Researcher: The target is an HNH nuclease domain-containing protein from Pseudomonadota, possibly just one domain of it: MQTTQEQKRLLNCTKPNEITGCLVWTRQTSIDGYGRTMVKEPNGEAHLESAHKASYMAFYGDIPPGKVVRQGCGNSLCINPEHLELVVAAKQRA

The starting nanobody, numbered sequentially along its chain, is: QVQLVESGGGSVQAGGSLRLSCAASGRTFRIIRTAWFRQAPGKERENVAVISRFIPRTYYAESVKGRFTISRDNAKNTVYLQMNSLKPEDTAVYYCAAAVRPGVDYTDERLYDYWGQGTQVTVSS

Folding the sequences together gives this model.
Amino acid sequence: MQTTQEQKRLLNCTKPNEITGCLVWTRQTSIDGYGRTMVKEPNGEAHLESAHKASYMAFYGDIPPGKVVRQGCGNSLCINPEHLELVVAAKQRA
Amino acid sequence: QVQLVESGGGSVQAGGSLRLSCAASGRTFRIIRTAWFRQAPGKERENVAVISRFIPRTYYAESVKGRFTISRDNAKNTVYLQMNSLKPEDTAVYYCAAAVRPGVDYTDERLYDYWGQGTQVTVSS
Repeated sequence: MQTTQEQKRLLNCTKPNEITGCLVWTRQTSIDGYGRTMVKEPNGEAHLESAHKASYMAFYGDIPPGKVVRQGCGNSLCINPEHLELVVAAKQRA
Repeated sequence: QVQLVESGGGSVQAGGSLRLSCAASGRTFRIIRTAWFRQAPGKERENVAVISRFIPRTYYAESVKGRFTISRDNAKNTVYLQMNSLKPEDTAVYYCAAAVRPGVDYTDERLYDYWGQGTQVTVSS
């Protein structure tokens, strides 16, 4: 059960950008420039996940098959759920 | 699929206060952002205030900062605009608007998917 606690945890790892409204990740990042965070599975095991994907799941729920989460704002460190959108995964579009 | 109904408009003297309400019904779980816009006679519609659904974040137009407060009562699916220290230039039709899609420019009316009918606010000298 990670809904409210996970939401708070993720938000506490950000700094707001007052101009754009972005919630910019302040913790570990990937070499590609995305935030990284540990997400706990229902079975108790943890895995590393992109922070914006973790945010999407915490605020909206499961990601449908064939879809990926993208920042509509263009900031790869943003995890503001209002700036996250689902898009068709590239290999499914081909 | 979302309906918005504004209430609380009316006439007041300058310096007075009014509280507008925006009651949402239908598929309200889809709403991610709610805003107030206003349109004065002969002017274009402008954003007044915005409140985010998921995070404690608000925005105010410069002309209303310090005088207006936007708030939300989630139990009632209602967003409020408390308008204090009203001026004649605040006279306008006030519209409630709700967004169900992501968007960065929260002041752009084209990002709001559902609109109320509007409520008149008149501030006399």

Modeller: Every structure here, and every gain, loss or lack of effect, is a computed estimate rather than a measurement.

Researcher: In the binder's CDR3, Gly103 makes a backbone-to-backbone hydrogen bond with the target's Glu82. What does G103S do?

Modeller: It is predicted to bind worse, and the variant has no reliable placement on the target. Glycine allows close approaches and backbone angles that other residues find difficult, so even serine may strain this part of the loop. The starting sequence remains the working design.

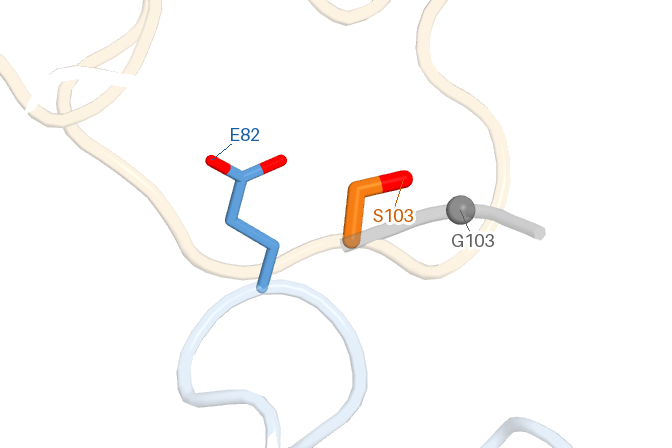
G103S near the target's Glu82, with the old side chain in gray, the new one in orange and target residues in blue. Dashes in these pictures mark polar contacts in a single prediction; the discussion ignores those that don't recur across predictions.

Researcher: Arg33 in CDR1 forms a salt bridge with that same target glutamate. What about R33G?

Modeller: The change is expected to hurt, and the binding arrangement becomes uncertain. Glycine offers neither the reach nor the positive charge of arginine, which probably leaves the target's carboxylate short of a partner. Arg33 stays.

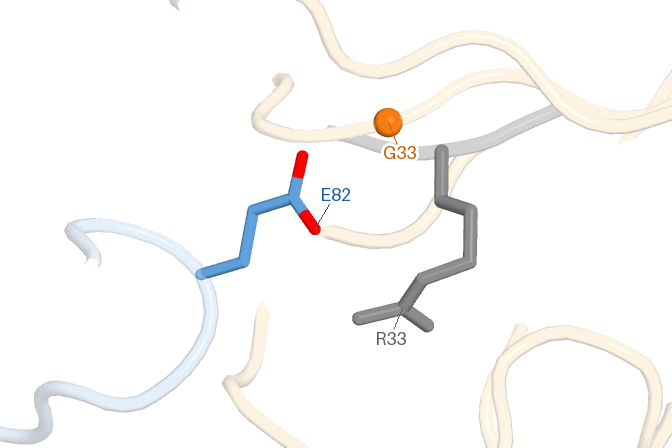
R33G with the target's Glu82.

Researcher: Arg53 in CDR2 only grazes the target's Glu82. How does R53H fare?

Modeller: This variant is more likely to bind, by the model, and becomes the working design. His53 has no consistent contact with the target, but the binder's Pro102 now rests against Glu82. The benefit may be indirect: replacing a long, charged side chain near Arg33 could let the loops settle differently.

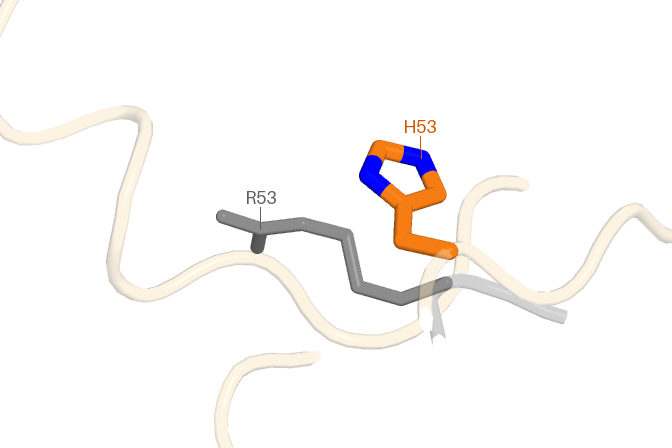
R53H, with no target residue close enough to be drawn.

Researcher: With His53 in place, what happens to G103S, at the glycine whose backbone bonds to the target's Glu82?

Modeller: The predicted effect is strongly negative, again without a dependable pose. The change in CDR2 does not appear to make serine any easier to accommodate in CDR3, so Gly103 is kept.

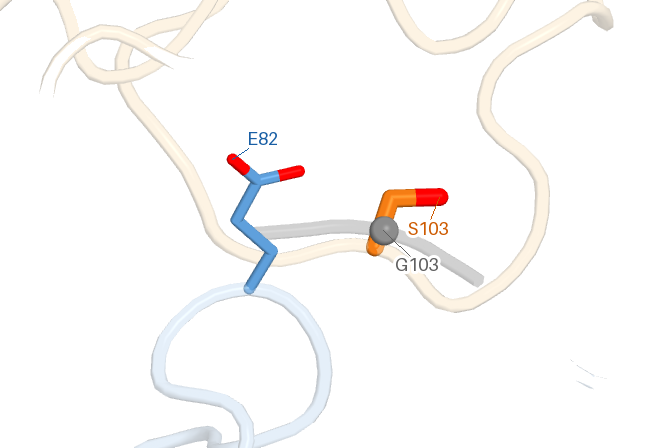
G103S in the His53 design, beside the target's Glu82.

Researcher: Tyr106 in CDR3 has no lasting contact with the target. What does Y106F give?

Modeller: Predicted binding is about the same. Phe106 makes no regular contact either, which suggests that the tyrosine hydroxyl contributes little. The working design keeps Tyr106.

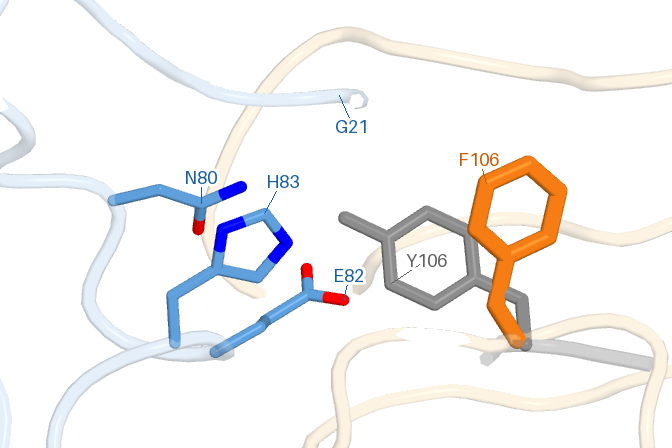
Y106F with the target's Gly21, Asn80, Glu82 and His83.

Researcher: Ser52 in CDR2 hydrogen-bonds to the target's Glu82. And S52W?

Modeller: The variant is far less likely to bind, by the model, and cannot be placed with confidence. Tryptophan removes the hydroxyl and brings a bulky double ring, probably crowding the place where the glutamate sits. This change alone cannot separate those two costs. Ser52 remains.

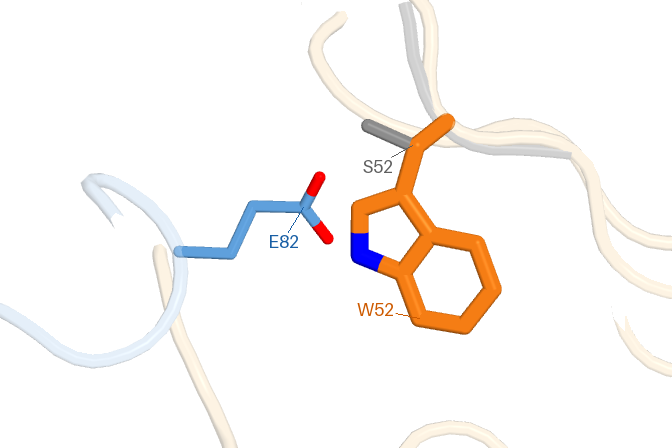
S52W near the target's Glu82, with the variant laid onto the earlier design's pose.

Researcher: Ile55 in CDR2 lies against the target's Leu11 and Leu23. What comes of I55V?

Modeller: The predicted effect is neutral. Val55 still meets both leucines and also touches the target's Pro81. This nonpolar patch seems content with either branched side chain, and the added contact brings no evident gain. Ile55 stays in the working design.

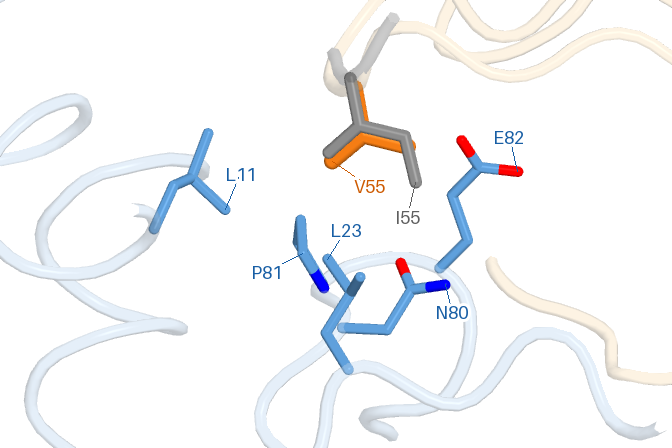
I55V among the target's Leu11, Leu23, Asn80, Pro81 and Glu82.

Researcher: Back at the binder's Tyr106, which does not steadily engage the target, what does Y106R do?

Modeller: It is expected to help, and Arg106 is carried forward. The arginine brushes the target's loop residues Glu18, Ile19 and Thr20 and the adjoining Gly21, while the binder's Arg57 gains a contact with the target's Pro16. A long, flexible, positive side chain plausibly suits this acidic residue and the nearby backbone carbonyls better than either aromatic ring, though its contacts are light.

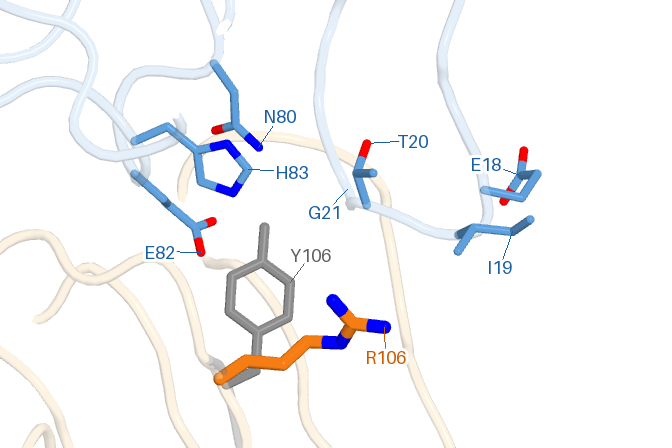
Y106R with the target's Glu18 to Gly21, Asn80, Glu82 and His83.

Researcher: Phe54 in CDR2 sits against the target's Phe59, Tyr60 and Pro81. What is the result of F54L?

Modeller: The modelled interface improves, and Leu54 joins the working design. Leucine touches the same residues, so the contacts alone don't explain the gain. A smaller, more adaptable nonpolar side chain may fit among these helical residues more comfortably than a rigid ring.

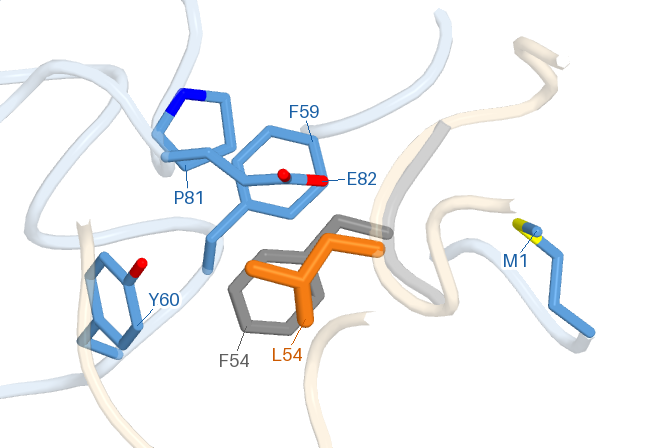
F54L with the target's Met1, Phe59, Tyr60, Pro81 and Glu82.

Researcher: Now that the binder's Leu54 occupies that patch of Phe59, Tyr60 and Pro81, what about L54Y?

Modeller: It is predicted to bind much worse. Tyr54 keeps the target's Phe59 and Tyr60, but loses Pro81 and touches Met1 instead. The ring and its polar hydroxyl seem to push the side chain out of its seat, consistent with leucine also outdoing phenylalanine. Leu54 is retained.

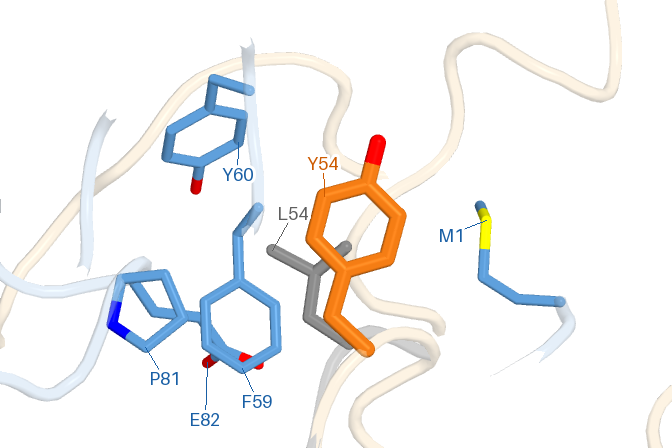
L54Y with the target's Met1, Phe59, Tyr60, Pro81 and Glu82.

Researcher: Phe29 in CDR1 makes no persistent contact with the target. How does F29S do?

Modeller: Predicted binding is essentially unchanged. Ser29 also stays clear of the target, which probably explains why so large a change in side chain matters so little. The working design keeps Phe29.

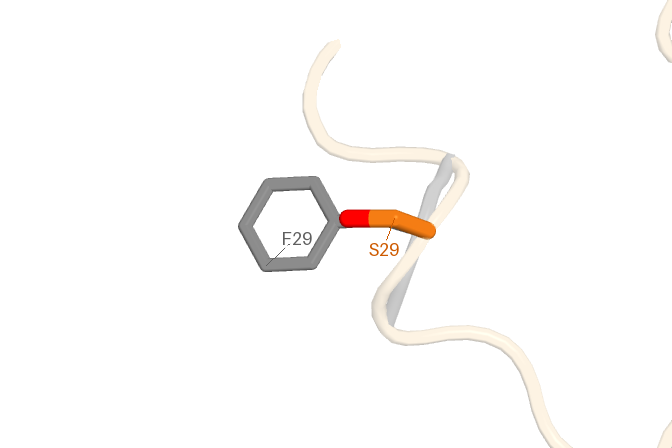
F29S, with no target residue near enough to be shown.

Researcher: The working design now has His53, Leu54 and Arg106, and Gly103 still bonds to the backbone of the target's Glu82. What does G103S do here?

Modeller: It is expected to hurt a great deal. This time the variant has a defined pose, and Ser103 preserves the backbone hydrogen bond, so losing that bond cannot be the whole explanation. Serine fares worse in every background tried, which points to a need for glycine's small size or backbone freedom. Gly103 stays.

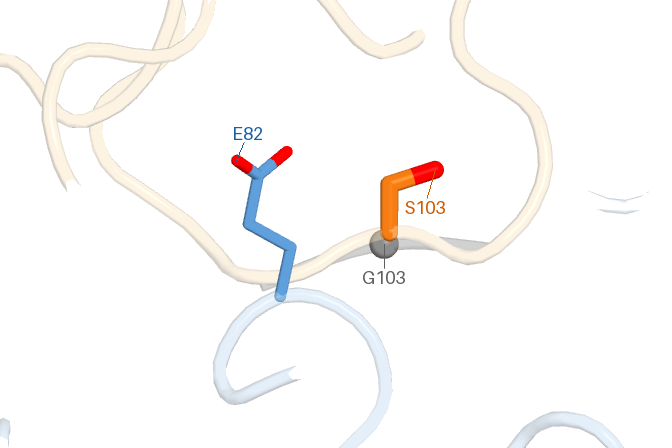
G103S in the design carrying His53, Leu54 and Arg106, beside the target's Glu82.

Researcher: Next door in CDR3, Val104 nestles against the target's Gly72, Cys73 and His83. What about V104I?

Modeller: The modelled interface deteriorates sharply, so Val104 is kept. Ile104 reaches the same residues, but over in CDR2, Leu54 loses the target's Phe59 and Pro56 picks up the target's Leu11. One extra carbon may be enough to shift the whole binder and loosen its fit elsewhere.

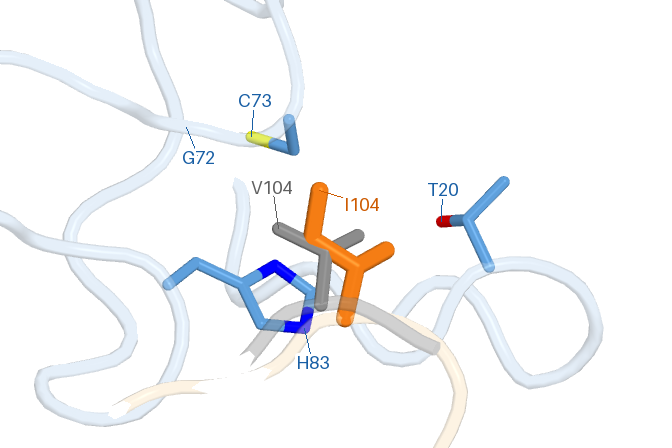
V104I with the target's Thr20, Gly72, Cys73 and His83.

Researcher: And V104Y, replacing the same valine against the target's Gly72, Cys73 and His83?

Modeller: The predicted effect is negative, and valine stays. Tyr104 keeps those neighbours, so the contacts don't account for the loss. Both larger residues do worse than valine, but tyrosine costs less than isoleucine, suggesting that shape matters as well as size.

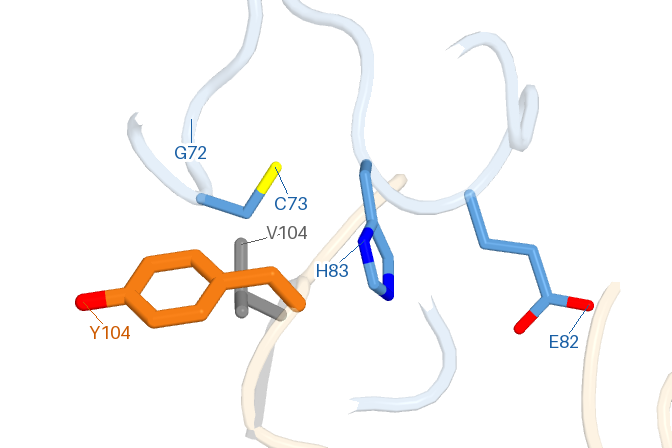
V104Y with the target's Gly72, Cys73, Glu82 and His83.

Researcher: Arg57 in CDR2 forms a salt bridge with the target's Glu18 and leans on its Pro16. What does R57K do?

Modeller: The variant is less likely to bind, by the model. Lys57 maintains the salt bridge but gives up Pro16, and the binder's Leu54 loses the target's Phe59. Charge alone seems insufficient: arginine's longer reach and flat guanidinium group may also help hold CDR2 in position. Arg57 remains.

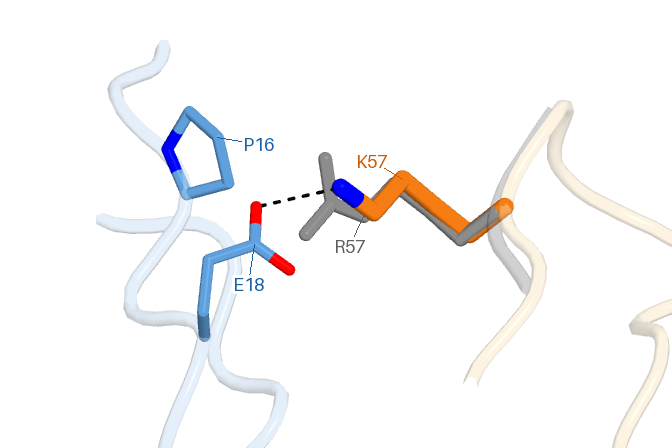
R57K with the target's Pro16 and Glu18.

Researcher: What about L54M, at the binder leucine that contacts the target's Phe59, Tyr60 and Pro81?

Modeller: It is predicted to bind about equally well. Met54 meets the same residues, supporting the idea that this patch prefers a nonpolar side chain without a ring. Leu54 stays in the working design.

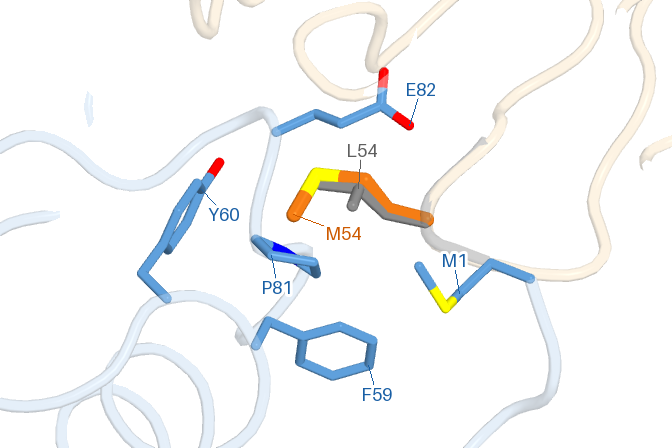
L54M with the target's Met1, Phe59, Tyr60, Pro81 and Glu82.

Researcher: Which design comes out best overall?

Modeller: The one carrying R53H, F54L and Y106R: QVQLVESGGGSVQAGGSLRLSCAASGRTFRIIRTAWFRQAPGKERENVAVISHLIPRTYYAESVKGRFTISRDNAKNTVYLQMNSLKPEDTAVYYCAAAVRPGVDRTDERLYDYWGQGTQVTVSS

It is predicted to bind far better than the starting nanobody, with a confidently modelled interface. In this complex, Arg106 hydrogen-bonds to the backbone of the target's Glu18, and the binder's Tyr59 lies against the target's Gly21.

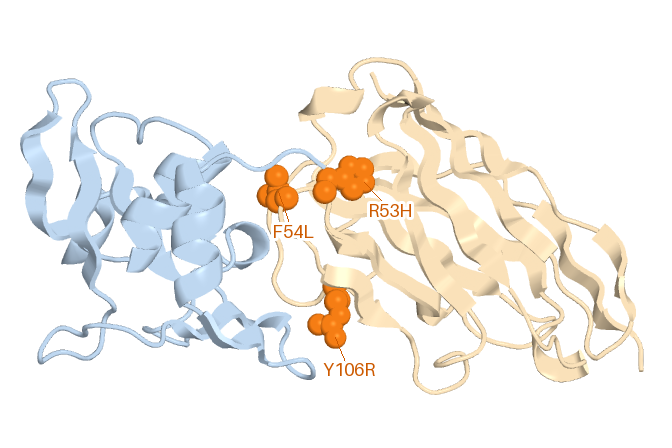
The whole final complex, with the target in pale blue, the binder in pale orange and the side chains that differ from the start as orange spheres.

Researcher: So what does this target want from a binder?

Modeller: The predictions favor an interface centred on the target's Glu82, held by a salt bridge from Arg33, a hydrogen bond from Ser52 and a backbone bond from Gly103, with Pro102 alongside. They also favor nonpolar side chains of moderate size: leucine or methionine at binder position 54 for the target's Phe59, Tyr60 and Pro81; isoleucine or valine at 55 for its Leu11 and Leu23; and valine at 104 for its Gly72, Cys73 and His83.

Around the target's Glu18, arginine is preferred at binder positions 57 and 106. Histidine does better than arginine at 53, apparently indirectly, while 29 tolerates serine. The predictions argue against stripping the side chain from 33, putting a bulky ring at 52, using aromatics at 54 (especially tyrosine), substituting lysine at 57, giving 103 even a serine side chain, or enlarging 104.